The target was a protein-serine/threonine phosphatase from flowering plants (Mesangiospermae): MPCSELIGSGFASEQGGMSTDAIKRAFHATEEEFLHMVKRSWLKQPQIASVGSCCLVGAITDNVLYVANLGDSRAVLGRRGPDGREVVAERLSNDHNVAEEEVRKELTEQHPDDSRIVIYTRGVWRIKGIIQVSRSIGDVYLKKPEFARDPIFRQYVCSIPLKRPVMTAEPSIKEHQLRQQDLFLIFASDGLWEQLTDKAAVDIVFKNPRAGIAKRLVRAALTEAARKREMRYTDIKHIERGSRRNFHDDITVVVVYLDHHKHGVRPNLGNRNSFRFTNAPVDIFSGSSEEVDHHPLRLNLAMDGAVG

The starting design was a 72-residue minibinder: DDDADYEVDASNVDADRDGDDDDNDTLRVAQAPMVRYLLDASDSDLDLVVIVFVSRRNGPFNRSSALVLVRR

The two are predicted to dock like this:
Amino acid sequence: MPCSELIGSGFASEQGGMSTDAIKRAFHATEEEFLHMVKRSWLKQPQIASVGSCCLVGAITDNVLYVANLGDSRAVLGRRGPDGREVVAERLSNDHNVAEEEVRKELTEQHPDDSRIVIYTRGVWRIKGIIQVSRSIGDVYLKKPEFARDPIFRQYVCSIPLKRPVMTAEPSIKEHQLRQQDLFLIFASDGLWEQLTDKAAVDIVFKNPRAGIAKRLVRAALTEAARKREMRYTDIKHIERGSRRNFHDDITVVVVYLDHHKHGVRPNLGNRNSFRFTNAPVDIFSGSSEEVDHHPLRLNLAMDGAVG
Amino acid sequence: DDDADYEVDASNVDADRDGDDDDNDTLRVAQAPMVRYLLDASDSDLDLVVIVFVSRRNGPFNRSSALVLVRR
Repeated sequence: MPCSELIGSGFASEQGGMSTDAIKRAFHATEEEFLHMVKRSWLKQPQIASVGSCCLVGAITDNVLYVANLGDSRAVLGRRGPDGREVVAERLSNDHNVAEEEVRKELTEQHPDDSRIVIYTRGVWRIKGIIQVSRSIGDVYLKKPEFARDPIFRQYVCSIPLKRPVMTAEPSIKEHQLRQQDLFLIFASDGLWEQLTDKAAVDIVFKNPRAGIAKRLVRAALTEAARKREMRYTDIKHIERGSRRNFHDDITVVVVYLDHHKHGVRPNLGNRNSFRFTNAPVDIFSGSSEEVDHHPLRLNLAMDGAVG
Repeated sequence: DDDADYEVDASNVDADRDGDDDDNDTLRVAQAPMVRYLLDASDSDLDLVVIVFVSRRNGPFNRSSALVLVRR
């Protein structure tokens, strides 16, 4: 059967909209496109085989939230408690990090012939002593034997050849029907979650004004990082480029408030406009990117086929 | 109709202030297909999309970014 007939007609129309399977296919297609890029670049830039990307997706349609995670970023829901004065943190994603015992168990079961599939060194679990993240886009040197060796330098090879992939690009996906008690969502890279518990992050969002809330979360994380290393927040901000990375990864935070339209109106505290912010595909941080601590990091969506 | 509004606030703190363009190309390769496939799958009927990317290249620390699309 010709693949072109099956592929060309089936992806979007078979689904009829968003679904868990549609999201899985998006991740798999993204992985395939990345693999093609690696193959084209491998001989000239062999280090591309060790490039990888974690990906956390939140998508809402028809009051259903889909959370798809690949890697160790995390999504957390802030839900109104029964009393109405409390907020409850509900994690909406599974971390793909071998610090999690369930992840280590999964890998061990998948690799019964490899007693060194996960290694504990210097207080940290790593896959074959190399990486903590267990799923990603790319990192093809851990997925395909032909990329497990640097063709020029022979430096990437783990001591045990790959018998089978040790990583996948298969996301973990949750569907969540949004409810009136669901107040907000926090999507963040692990730079936040290494410093703040789910509850601590949710409490900050619940107890503080909406304006600047993502930056407030970042500041809380940097303050905790400095406390752990006996450094003040201001000292971290003044550390030279490169040296600053020794104290934390990049921290990305997105907070989404869920303002439900109901007959039982929530109190409006001066923010009564019904404007929806459409962050253009170009730059979701442009309004604040000129502030001291930010670099413009964005996806350019000019290559999509844009529909009306 | 019981639709919800979505108000979004986002922040990114980069440990590296130079803004290396080569690193951005790697992020674009991983990010663009994901957005395209998600929009195709939804028939462009998404109310909100948030994507957080964290990438690694030749170094001990991650680069991260986010994309947010909100339908009016």

The site centered on the target's β-strands. The binder's first strand paired with the target stretch from I251 to H261, and its second with the stretch from G52 to I60. The binder's helix lay against the target helix bearing A26, T30 and F34, while a loop and the third strand approached target R245, D249 and D250. All structures and binding effects described here were computed, and none was measured.

## Candidate 1: two strands and the helix

A4→I + A32→F + F53→V ranked higher than the start and became the working design. Where alanine had met only target H260, isoleucine also reached N63, L178 and L258. F32 merely grazed target F275. The binder settled differently: F53 had rested on target C55, but V53 paired its backbone with L56 and nestled against F187 and S189, a role previously held by binder V52. Branched hydrophobic residues suit buried strands, which may explain the gain, although no substitution was tested alone.

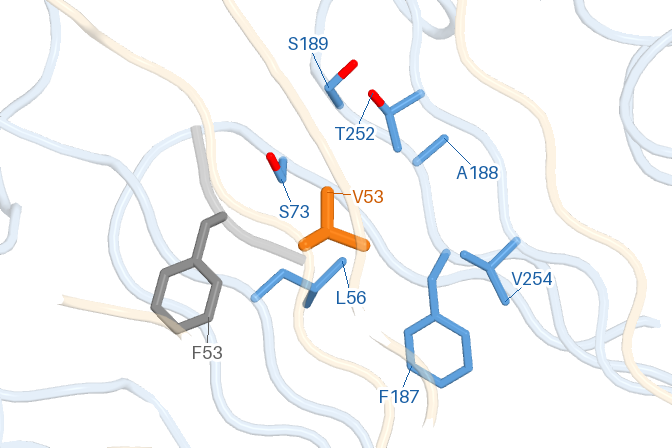
F53→V near target L56, F187 and S189, with the old side chain in gray, the new one in orange and target residues in blue. Dashes in these pictures mark polar contacts in a single prediction; some don't hold up in repeat predictions, and the text doesn't count them.

## Candidate 2: the loop before the second strand

D47→N left predicted affinity essentially unchanged and was not kept. The neutral amide gave up a salt bridge to target R266 but retained the backbone hydrogen bond to T61, suggesting that the ion pair contributed little.

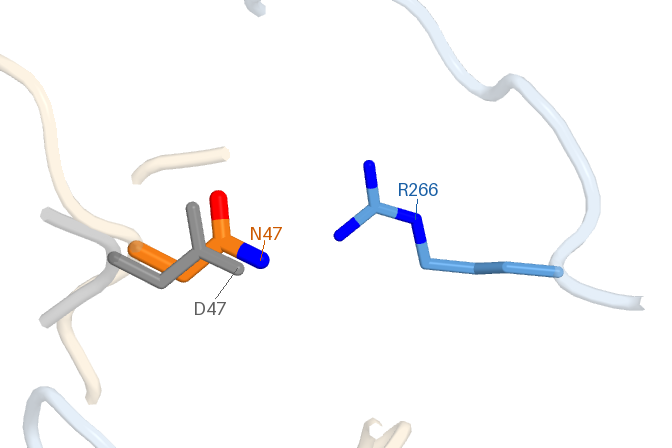
D47→N beside target R266.

## Candidate 3: charges on the first and third strands

D2→E + Y6→E + E7→R + N62→K ranked level with the working design and was set aside. The binder moved, and position 6 lost its hydrophobic contacts with target I60, V256 and L258. Position 7 exchanged a salt bridge with target R210 for an unfavorable approach to R266, and E2 had no lasting partner. K62, however, formed salt bridges with target D72 and D190, perhaps offsetting those losses.

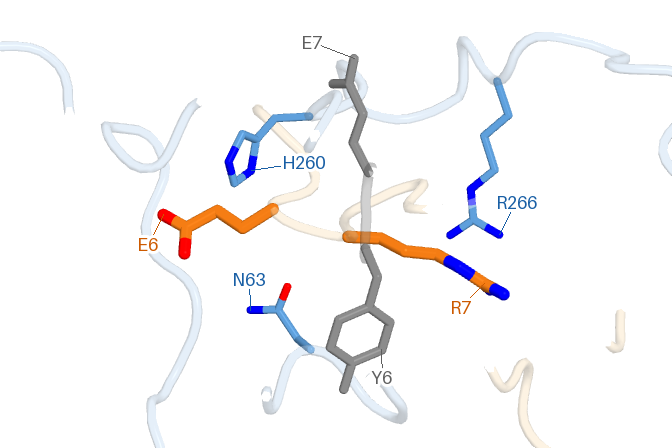
E7→R and Y6→E near target N63, H260 and R266, with the old binder laid onto the new pose.

## Candidate 4: one substitution in each strand

S11→V + I51→M + L67→Y brought neither a predicted gain nor a loss, and the working design stood. V11 reproduced serine's contacts with target A214, K215 and V253. M51 still lay against target F187 and V256 but no longer V254. On the third strand, leucine had fitted against target F275 and F277, whereas tyrosine only brushed the stretch from R276 to T278.

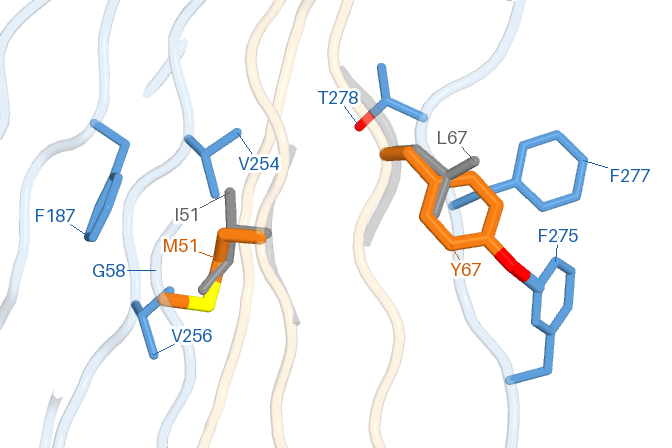
I51→M and L67→Y among target F187, V254, V256, F275 and F277.

## Candidate 5: the end of the second strand

N58→V made no appreciable difference to the ranking and was dropped. Asparagine had only skimmed target S50 and V51, and valine found no consistent partner, so the added hydrophobic surface apparently had nothing to cover.

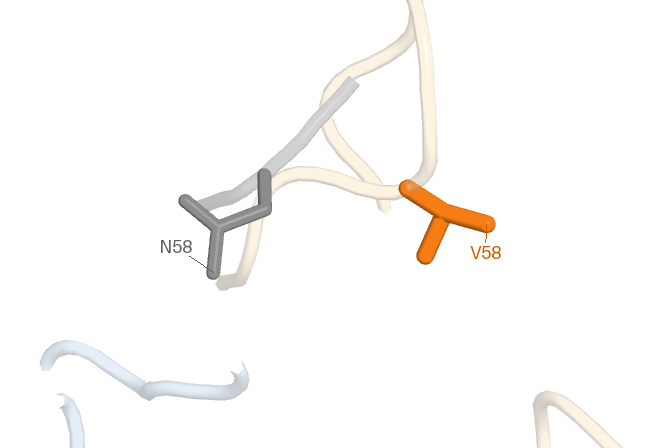
N58→V, with the old binder laid onto the new pose and no target residue near enough to be drawn.

## Candidate 6: a proline in the helix

P33→T produced a better predicted binder and became the working design. Both residues lay against target T30 and E33, and binder Y37 actually lost a hydrogen bond to target E33, so the contacts did not explain the gain. Proline lacks the backbone NH used in helical hydrogen bonding, and threonine may have steadied the helix by supplying one.

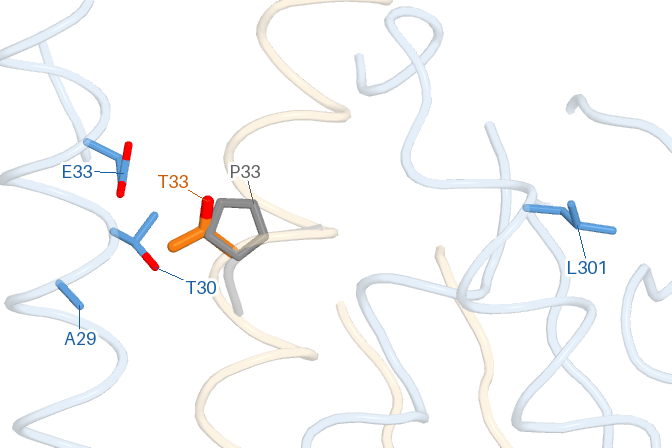
P33→T beside target A29, T30 and E33.

## Candidate 7: the N-terminus, a loop and the third strand

With D2→S + D3→W + D14→T + A66→E, predicted affinity fell, and the set was discarded. S2 lost a backbone hydrogen bond to target N63, while W3 spread over H261, R266 and P267. T14 removed a repulsion with target D250, but E66 placed another carboxylate beside that residue and gave up alanine's backbone pairing with T278. The binder also shifted. The lost pairing and crowded charges were plausible causes, though neither was isolated.

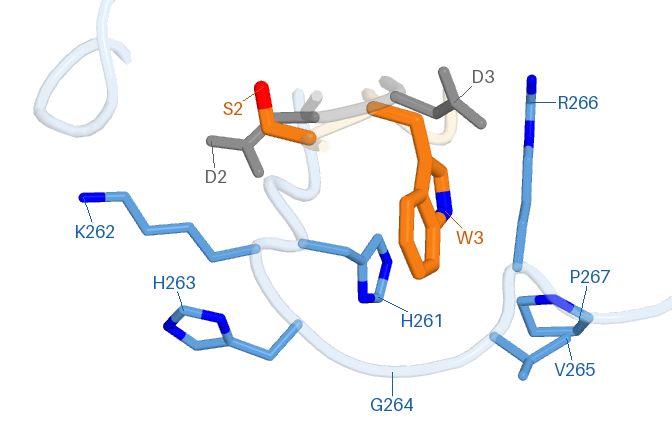
D3→W and D2→S near target H261, K262, R266 and P267.

## Candidate 8: the second and third strands

V50→P + I51→L + V53→T + S64→E was far inferior by the score and was rejected. I51 and V53 had paired with target G58 and L56 and buried their side chains against F187. In the altered pose both pairings vanished, leaving L51 and T53 only glancing contacts near target V254. P50 had no stable partner, and E64 lost serine's hydrogen bonds to target S189, D250 and T252. Proline interrupts β-sheet bonding, and glutamate would be unwelcome beside target D250, so either may have helped dislodge the strands.

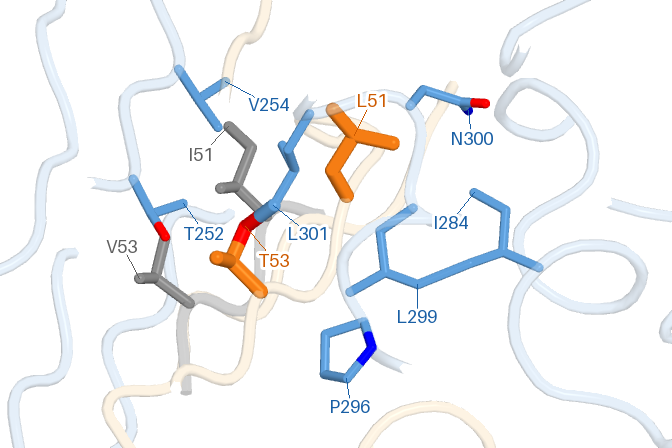
V53→T and I51→L with target T252, V254 and I284.

## Candidate 9: the middle of the first strand

A10→M ranked alongside the working design and was not adopted. Methionine kept alanine's contact with target V254 and extended to R276, F277 and T278, while binder V13 and F61 lost contacts with target H248 and F247. There was evidently room for a longer side chain, but no net reward.

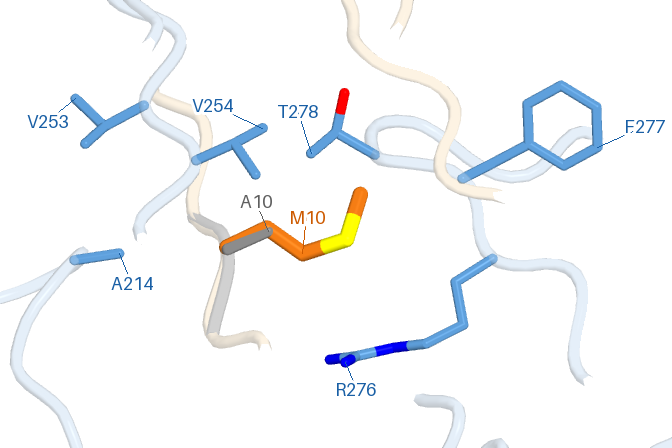
A10→M among target V254, R276, F277 and T278.

## Candidate 10: around target D250

S11→A + D14→Y + R56→A + S64→T gave a predicted gain and became the working design. Aspartate at position 14 had faced the like charge of target D250. Tyrosine instead lay against target R241, D250 and D283, with backbone hydrogen bonds to R244 and D283. T64 kept hydrogen bonds to target D250 and T252 and fitted against S189. A11 preserved serine's contacts, position 56 remained marginal, and binder N12 gained backbone pairing with target I284. Trading repulsion for aromatic contact was a likely contributor, but the credit belonged to the set.

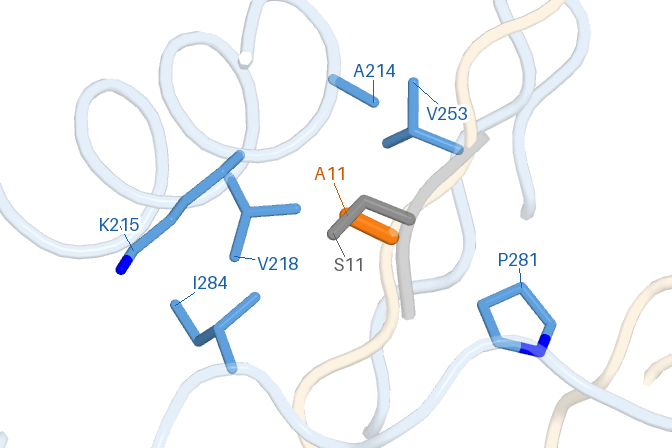
S11→A beside target A214, K215, V218 and V253.

## Candidate 11: two strands and two loops

A11→F + A15→N + D47→H + R57→L ranked far lower and was not carried forward. F11 added contacts with target V218 and I284, and H47 bonded to the backbone of I60 instead of T61, but the binder was displaced. N15 lost alanine's backbone bonds to target G242 and R245, and L57 lost arginine's salt bridge to D139 and pairing with G52. Serine, valine and alanine had all been accommodated at position 11, so phenylalanine may have been too bulky, although the losses at 15 and 57 could equally account for the result.

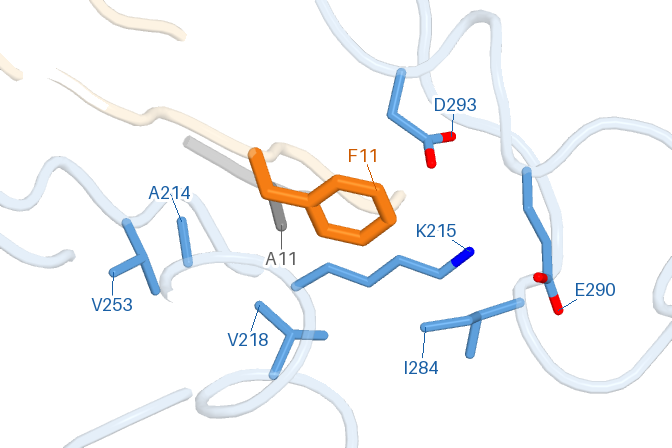
A11→F among target A214, K215, V218 and I284.

## Candidate 12: four scattered positions

D2→I + R17→G + A41→K + V49→T was a much poorer predicted binder, and the working design was retained. K41 touched target A22 but lost alanine's backbone bond to G17. T49 still paired with target I60, without valine's side-chain contact, and binder position 17 lost what little contact it had. The first strand slipped: I2 met target I60, binder D3 paired with Y257 instead of H261, and binder I4 left L178. That change of register may have been costly, but its trigger was unresolved.

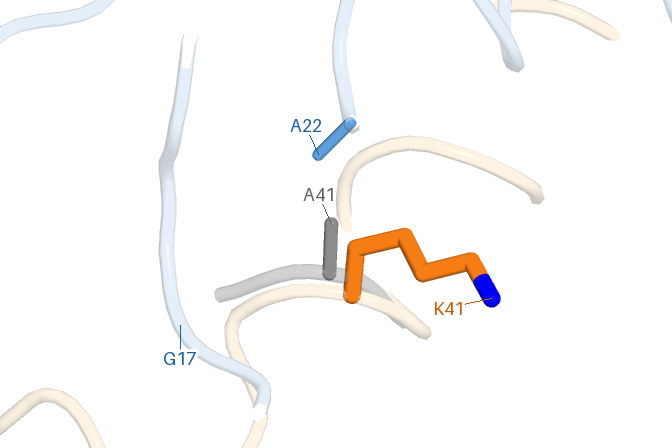
A41→K near target G17 and A22.

## Candidate 13: side-chain length in the sheet

Predicted affinity held steady with D3→T + A10→M + I51→V, which was not kept. T3 preserved backbone pairing with target H261 while losing the salt bridge to R266, and M10 added contact with T278. The shorter V51 no longer reached target V256 but kept F187, V254 and the pairing with G58. Intact strand pairing probably made these changes tolerable.

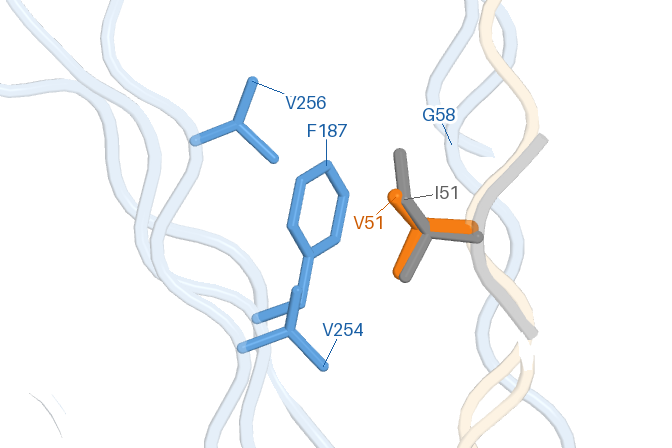
I51→V beside target G58, F187, V254 and V256.

## Candidate 14: the helix face and beyond

T33→G + M34→R + S42→R + N62→M caused a large predicted loss and was abandoned. T33 had rested on target A29 and T30, and M34 had sat among A26, F27, T30 and V57. In the new pose none of the four substituted residues held a contact, although positions 42 and 62 had offered little before. Glycine tends to destabilize helices, and arginine is poorly suited to a largely nonpolar hollow, so the two helix substitutions were the likelier causes.

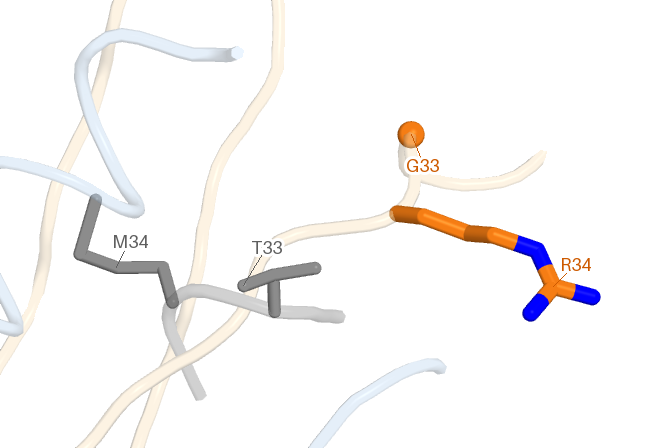
M34→R and T33→G, with the old binder laid onto the new pose and no target residue near enough to be drawn.

## Candidate 15: an aromatic hydroxyl

Y6→F was equivalent by the score, so tyrosine stayed. Phenylalanine covered the same target residues, I60, V256 and L258, implying that the ring made these contacts and the hydroxyl was dispensable.

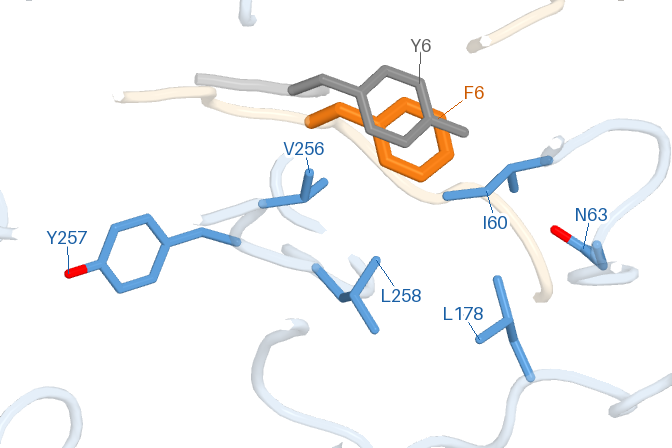
Y6→F against target I60, V256 and L258.

## Candidate 16: a charge reversal

D5→R did not move the ranking appreciably and was not retained. Arginine lost aspartate's hydrogen bond to target H261 but still lay against it and kept the backbone pairing with D259. Charge seemed to matter little here.

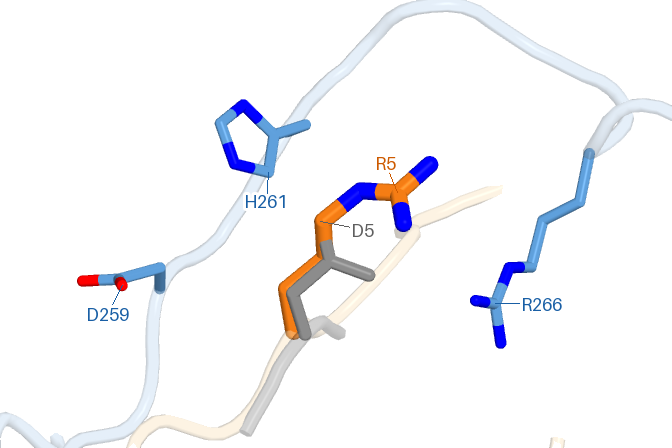
D5→R near target D259, H261 and R266.

## The resulting design

The best design was candidate 10, which carried A4→I + S11→A + D14→Y + A32→F + P33→T + F53→V + R56→A + S64→T. It ranked far higher than the start, and its interface was predicted with confidence.

Its sequence was: DDDIDYEVDAANVYADRDGDDDDNDTLRVAQFTMVRYLLDASDSDLDLVVIVVVSARNGPFNRTSALVLVRR

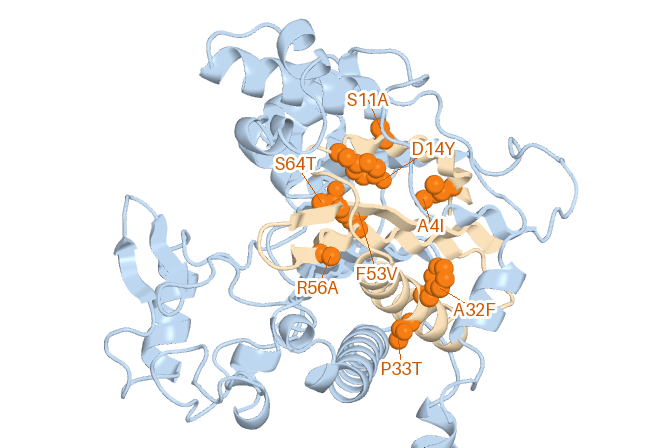
The whole final complex, with the target in pale blue, the binder in pale orange and the side chains that differ from the start as orange spheres.

## What the target favored

The predictions favored a binder whose strands paired in register with the target's. Binder positions 3, 5, 7, 9, 11 and 13 supplied backbone bonds along target I251 to H261, and positions 49, 51, 53, 55 and 57 did so along G52 to I60. The preferred designs had hydrophobic side chains at binder 4, 6, 49, 51 and 53, covering target I60, L178, F187, V254, V256 and L258. In the helix, the predictions favored threonine over proline at 33, with methionine at 34 against target F27 and V57. Near target D250, the best design used tyrosine at 14, small residues at 11 and 15, and threonine at 64, while R57 reached target D139.

The features to avoid were inferred from grouped substitutions and were therefore less certain: proline within the second strand, glycine or buried charge on the helix face, acidic residues near target D250, and bulk at binder 11, 15 or 41. Single changes at binder 5, 10, 47 and 58 offered no predicted advantage.